The surface that the binder covers on DNA-deoxyinosine glycosylase from Millionella massiliensis is built from stretches of helix, the loops beside them and the end of the chain. The binder is a nanobody, with three variable loops called CDR1, CDR2 and CDR3.

Target sequence: MKILHSFDPVVTPASRILILGTMPGVASLRKQEYYGFPHNAFWRIIAALTDHDTVPDVYEERLEMIRCGGMALWDVCHSCRRVGSLDSNILDEVPNDIVGLLDSHPSIRTVVFNGTPAHRLFKRHIGLKTLEGREVLVMPSTSPANASWSYERKLAAWSVLKTRL

Starting nanobody: QVQLVESGGGLVQAGGSLRLSCAASGRTFKYYAMGWFRQAPGKERESVAAINSGGSRTHYADSVKGRFTISRDNSKNTVYLQMNSLKPEDTAVYYCAAGGSLGLGIEPRVHYWGQGTQVTVSS

Computed backbone of the complex, before any changes:
Amino acid sequence: MKILHSFDPVVTPASRILILGTMPGVASLRKQEYYGFPHNAFWRIIAALTDHDTVPDVYEERLEMIRCGGMALWDVCHSCRRVGSLDSNILDEVPNDIVGLLDSHPSIRTVVFNGTPAHRLFKRHIGLKTLEGREVLVMPSTSPANASWSYERKLAAWSVLKTRL
Amino acid sequence: QVQLVESGGGLVQAGGSLRLSCAASGRTFKYYAMGWFRQAPGKERESVAAINSGGSRTHYADSVKGRFTISRDNSKNTVYLQMNSLKPEDTAVYYCAAGGSLGLGIEPRVHYWGQGTQVTVSS
Repeated sequence: MKILHSFDPVVTPASRILILGTMPGVASLRKQEYYGFPHNAFWRIIAALTDHDTVPDVYEERLEMIRCGGMALWDVCHSCRRVGSLDSNILDEVPNDIVGLLDSHPSIRTVVFNGTPAHRLFKRHIGLKTLEGREVLVMPSTSPANASWSYERKLAAWSVLKTRL
Repeated sequence: QVQLVESGGGLVQAGGSLRLSCAASGRTFKYYAMGWFRQAPGKERESVAAINSGGSRTHYADSVKGRFTISRDNSKNTVYLQMNSLKPEDTAVYYCAAGGSLGLGIEPRVHYWGQGTQVTVSS
């Protein structure tokens, strides 16, 4: 039996946008970094949205792009259990207290799901009604597993956030 | 929290020049887009110029293009506005601003404002 835990949120009192994935992937868990897999487009997209010329090599500097950009990071799942080693079946999902985060950070008026699985998981375990009064956006997943979307298409879709930063 | 302190404002004759400086506190300056806004009496605050975190891209209001130049020195945590060929209509309080993307072609969202510095251009 293997119990997986997601990371603490990255958030400030000035955060305006909460970005939610489902759960950190294998590379992210190994590195203990949000979106740690090198071919995930997430950090390239964030740098572009915040007008940075490059993605910083140092993880702590990437988190500063999030904070200074008015964003926050978390995942929908706090913990889950994986049955088997390569099995995609995730059991016993326990959601993070996202409503609690939102209540304590009233400046967050936009919630962004990185991929439809995160949106579906939130709807199932927490319920979309809890987001009433806030803007909700579902973005194409930044994961390289989303191969039908080029980087340019992903960036175009995510770029609607520039007015919400 | 970031604090922004403007300096270099004052009274200047039309056709003259002035250089505004904005000193930023803390180590996070290099991660912000920076900008200058101004507010004339009885008018809305308006964007004047913006510069991205690395300094490679700038944007100017049409009314100041060719006359004003924004720049930054990330080693000194300072952003500058060089104002040349000043006109009486440039008279305003000028504010330094920091944000995630200060409207390099879109409506800006400002995270932190300076206190402002008065610029008065006389005939």

Residues are numbered sequentially along each chain, not by an antibody scheme. All structures and outcomes here come from a structural model, so they are plausible predictions that no experiment has checked. Each mutant is made from the best design so far, the parent, and compared with it.

## Positions 53 and 111

What happens when S53G removes a side chain from CDR2 and H111D puts an acid into CDR3? The starting nanobody has no reliable placement on the target, so neither old residue has known partners.

The mutant scores below the parent and is dropped. Its placement is also uncertain, and the pair alone cannot tell us which mutation is responsible.

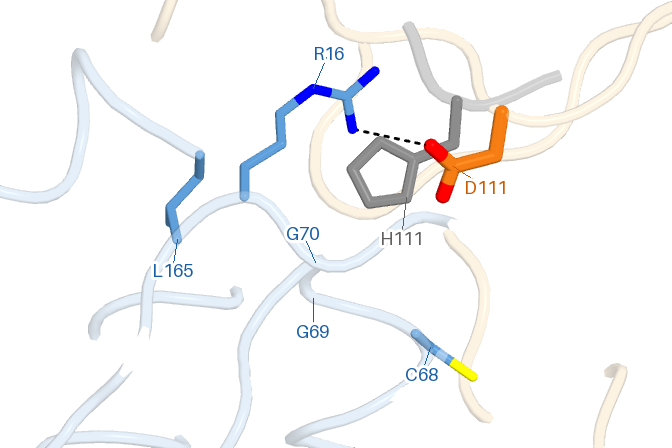
H111D near target Arg16, Cys68 and Leu165, with the old side chain in gray, the new one in orange and target residues in blue. These views use one predicted model apiece and draw its polar contacts as dashes; the text follows the consensus of the predictions, so the two can differ.

## Position 31

Would CDR1 do better with a small hydroxyl side chain in place of Tyr31, whose contacts are still undefined?

Y31S scores below the parent. No dependable pose emerges, so the loss of useful aromatic surface is only a possible reason.

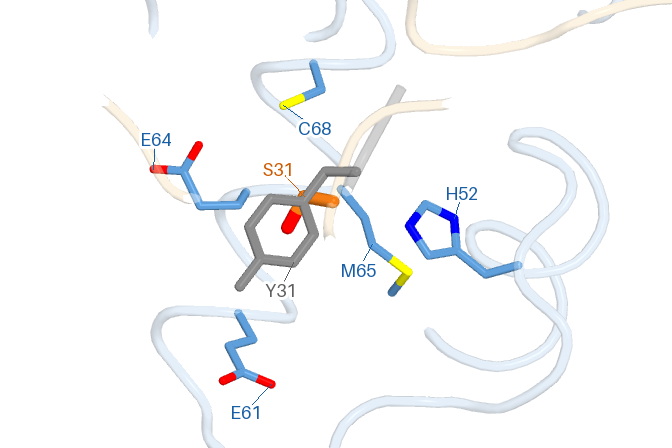
Y31S, shown with target His52, Glu61, Glu64, Met65 and Cys68.

## Position 32

Next door, Tyr32 also lacks assignable partners. What if Y32W enlarges its ring?

The tryptophan mutant scores below the parent, and Tyr32 stays. The model still cannot settle the nanobody on the target, so contacts offer no explanation.

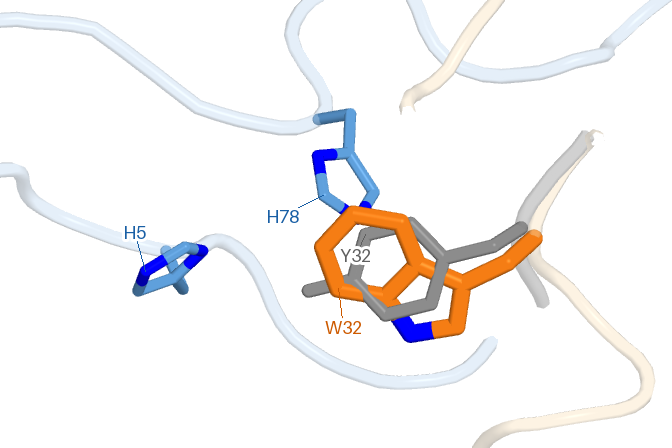
Y32W with target His5 and His78, the old binder laid onto the new pose.

## Position 53

How does S53G fare alone, with the partners of Ser53 still unknown?

It scores below the parent, again without a trustworthy placement, so this mutation is unfavorable even without H111D. Glycine may leave CDR2 too flexible.

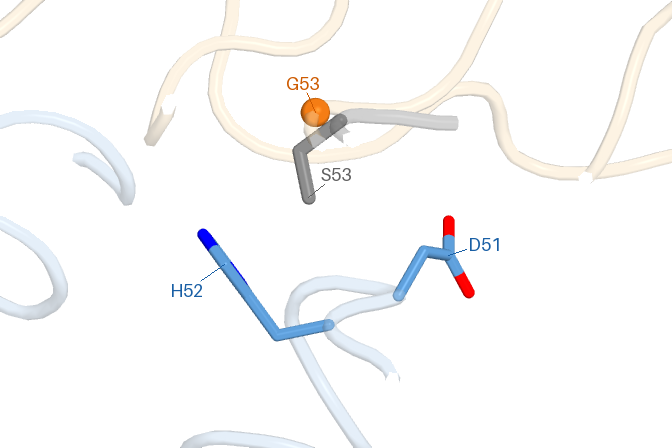
S53G beside target Asp51 and His52.

## Position 103

Gly103 in CDR3 has no side chain and no established contacts. What does a long, positively charged residue do here, in G103R?

This mutant scores above the parent and takes its place. There is now a credible pose, in which Arg103 lies against target Lys162 and Thr163 and hydrogen-bonds to the backbone of Lys162. Arginine's reach and its hydrogen-bond donors probably give the loop an anchor that glycine cannot.

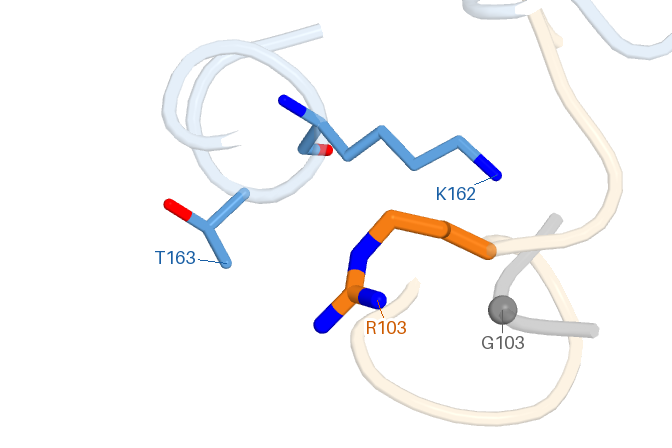
G103R with target Lys162 and Thr163.

## Position 101

Ser101 in CDR3 rests against target Thr50. Does the longer, more hydrophobic side chain of S101M suit this spot?

The mutant scores far below the parent and is set aside. The pose becomes unreliable again, which suggests that methionine is hard to accommodate in this parent's interface.

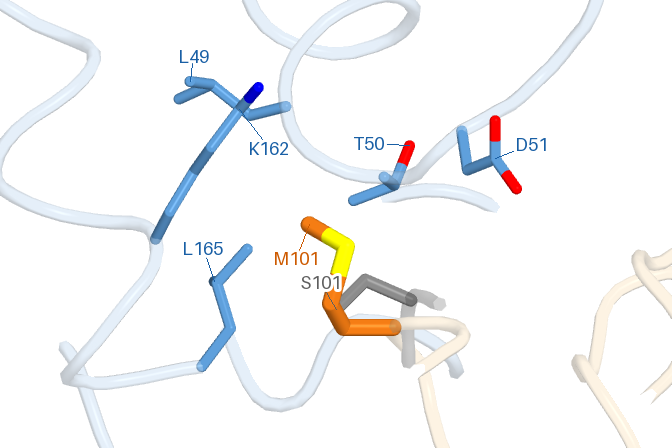
S101M among target Leu49, Thr50, Asp51, Lys162 and Leu165.

## Positions 33 and 53

Ala33 in CDR1 makes no lasting contact, while Ser53 in CDR2 touches target His52 and hydrogen-bonds to it. What comes of combining A33S with S53P?

Together they score far above the parent, and both are carried forward. Ser33 just grazes target Thr50 and Asp51, Pro53 sits against target Asp51 and His52, and binder Ser101 no longer leans on Thr50. Proline may stiffen CDR2 in a shape that fits this target loop, but neither mutation is tested alone, so the credit belongs to the pair.

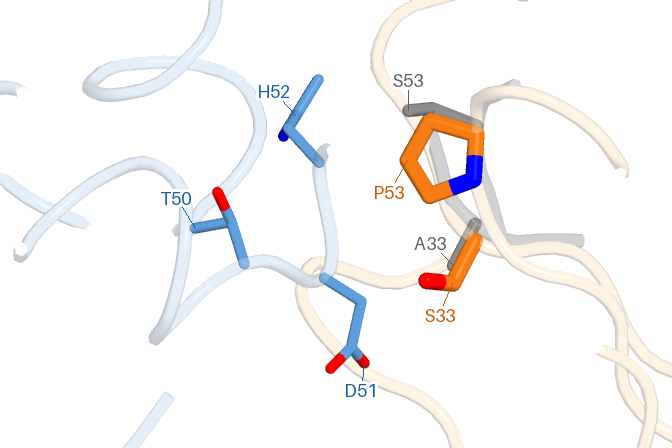
S53P and A33S with target Thr50, Asp51 and His52.

## Position 28

Thr28 in CDR1 lies against Cys68 on a target helix. Is there anything to gain from the longer reach of T28M?

The mutant scores below the parent, so threonine remains. Met28 keeps the Cys68 contact and adds target Glu64, yet touching more does not help. Perhaps a flexible, nonpolar chain gains little beside an acid.

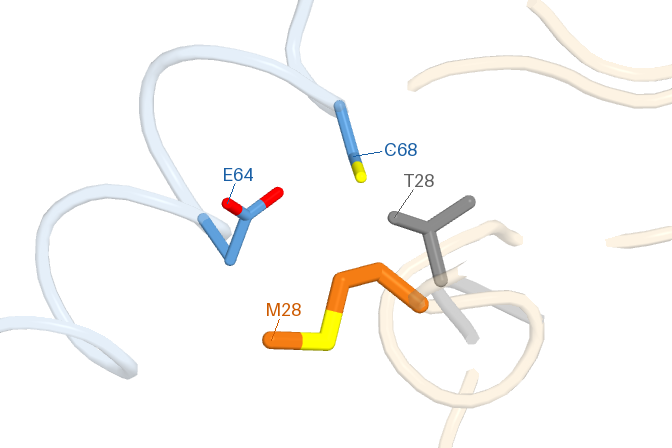
T28M beside target Glu64 and Cys68.

## Position 34

Met34 in CDR1 has no persistent contact with the target. Does it matter if M34R places a charge there?

It does: the mutant scores below the parent and is discarded. Arg34 also stays off the target, although binder Asn52 now meets target Asp51 and binder Arg109 meets target Arg16. These gains do not explain the result. This position usually points into a nanobody's core, where a charge would be costly.

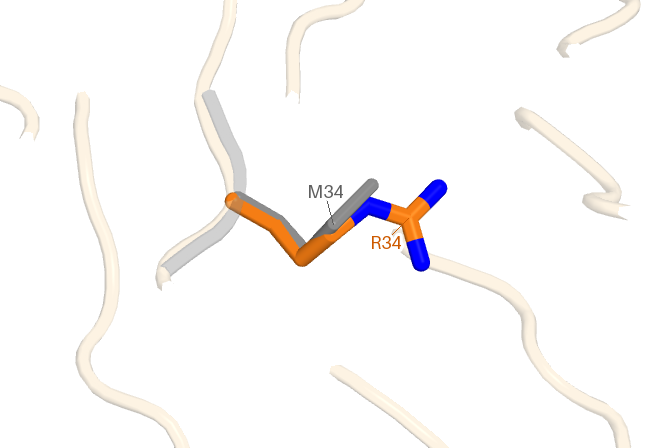
M34R, with no target residue close enough to be drawn.

## Position 101 again

In the current parent, which carries Ser33 and Pro53, Ser101 hydrogen-bonds to target Asp51. What should we expect from S101M now?

This time it scores above the parent and is kept. Met101 nestles against target Asp51 and Lys162, while binder Asn52 gains packing against Asp51 and binder Arg57 loses it. The two S101M mutants differ only by A33S and S53P, so that pair probably shifts the interface enough to make room for methionine. A mutation's value depends on the design that receives it.

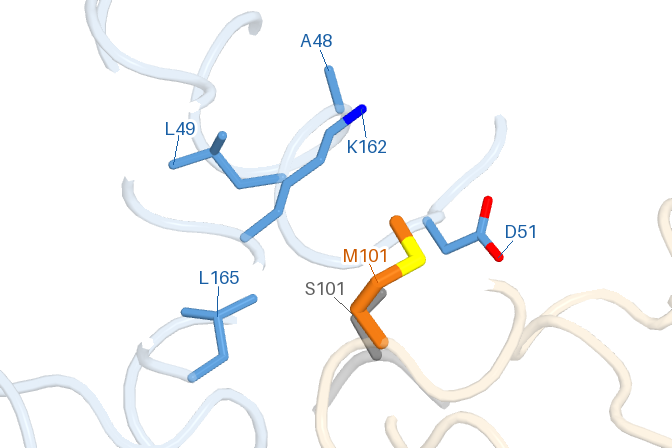
S101M with target Ala48, Leu49, Asp51, Lys162 and Leu165.

## Position 104

Leu104 in CDR3 leans on target Lys162. Can the polar ring introduced by L104H do the same job?

The mutant scores far below the parent, and leucine stays. His104 holds no stable contact with the target. Leucine likely suits the hydrocarbon stem of the lysine in a way that histidine does not.

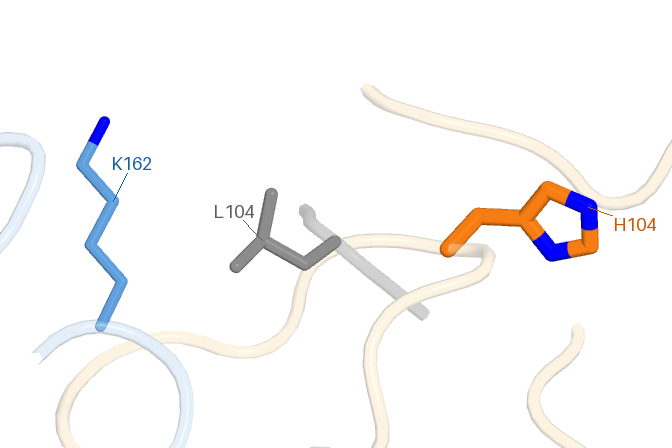
L104H beside target Lys162.

## Position 111

His111 in CDR3 touches target Arg16, Gly69 and Leu165. What if H111Q exchanges its ring for a flexible amide?

The mutant scores about level with the parent, which is retained. Gln111 gives up that packing for a hydrogen bond to the backbone of target Cys68, apparently an even trade.

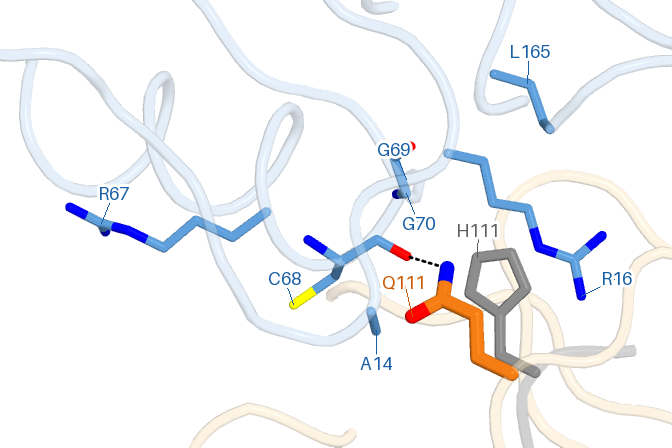
H111Q with target residues including Arg16, Cys68, Gly69 and Leu165.

## Position 57

Arg57 in CDR2 forms salt bridges with target Asp51 and Asp53 and hydrogen-bonds to the Asp51 backbone. How does a hydrophobic replacement, R57L, compare?

It scores below the parent and is not kept. Leu57 only brushes Asp51. Leucine has neither a charge nor a side-chain donor to offer this acidic loop, which probably accounts for the decline.

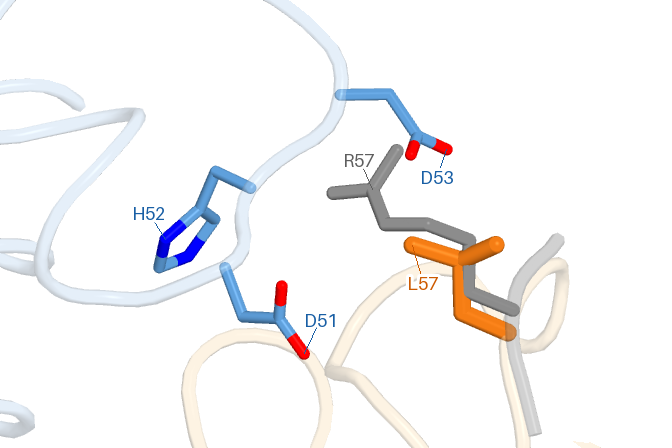
R57L facing target Asp51, His52 and Asp53.

## Position 99

Gly99 in CDR3 makes only glancing contact with target Cys68. What would the large ring of G99Y do here?

The mutant scores far below the parent, so glycine remains. Tyr99 finds no steady partner on the target. Binder Met101 leaves target Asp51 for Leu49, Thr50 and Leu165, and Asp51 also loses its packing with binder Asn52 and its salt bridge with binder Arg103. The bulk seems to reshape CDR3 and loosen the contacts around that aspartate.

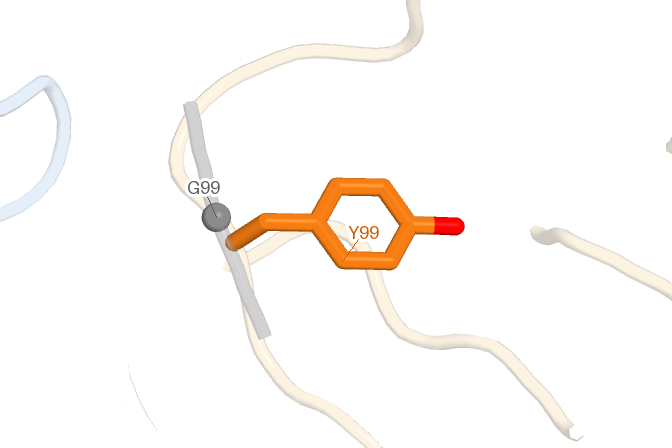
G99Y, with no target residue near enough to appear.

## Positions 52 and 108

Asn52 in CDR2 lies against target Asp51 and hydrogen-bonds both to its backbone and to target Asp53. Pro108 in CDR3 skims target Arg16. What follows when N52D and P108L are made together?

The double mutant scores far below the parent and can no longer be placed reliably. Repulsion between the new Asp52 and the target's aspartates is a plausible cause, but losing the proline could also unsettle CDR3, and the two effects cannot be separated.

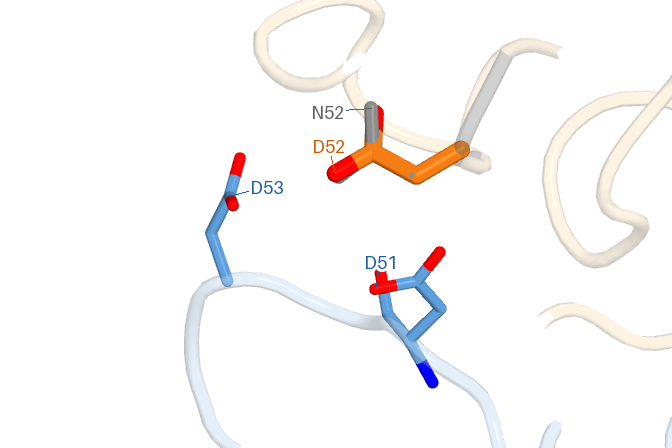
N52D with target Asp51 and Asp53, the mutant laid onto the parent's pose.

## What this target asks of a binder

The best design carries A33S, S53P, S101M and G103R. It scores far above the starting nanobody, and its interface is predicted with confidence.

Final nanobody: QVQLVESGGGLVQAGGSLRLSCAASGRTFKYYSMGWFRQAPGKERESVAAINPGGSRTHYADSVKGRFTISRDNSKNTVYLQMNSLKPEDTAVYYCAAGGMLRLGIEPRVHYWGQGTQVTVSS

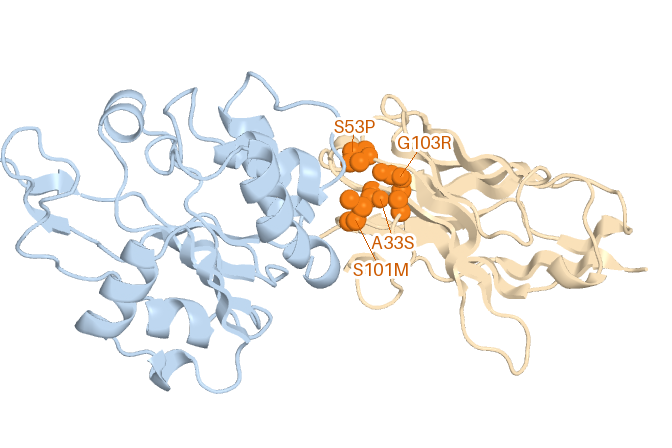
The whole final complex, with the target in pale blue, the binder in pale orange and side chains that differ from the start as orange spheres.

The predictions favor a binder that surrounds the target's acidic loop, Asp51 to Asp53, with positive charges and hydrogen-bond donors. Binder Arg57 and Arg103 supply the salt bridges, with Arg103 now at Asp51 after first appearing beside Lys162. Binder Asn52 and Ser56 add hydrogen bonds, and Pro53, favored together with Ser33, fits against the same loop.

Beside target Lys162, the model prefers nonpolar side chains: leucine at binder position 104, and methionine at 101 once Ser33 and Pro53 are present. In CDR1, compact Thr28 and aromatic Tyr31 and Tyr32 cover target Cys68, with Tyr31 extending to Glu61 and Glu64. Binder Arg109, Val110 and His111 meet target Arg16 and the end of the target chain, and glutamine does about as well as histidine at 111.

The predictions argue against tyrosine's bulk at binder position 99, histidine at 104, glycine at 53, a charge at 34 and the loss of charge at 57. They also disfavor the replacements tried at 28, 31 and 32. An acid at 52 is suspect, though it is tested only alongside P108L.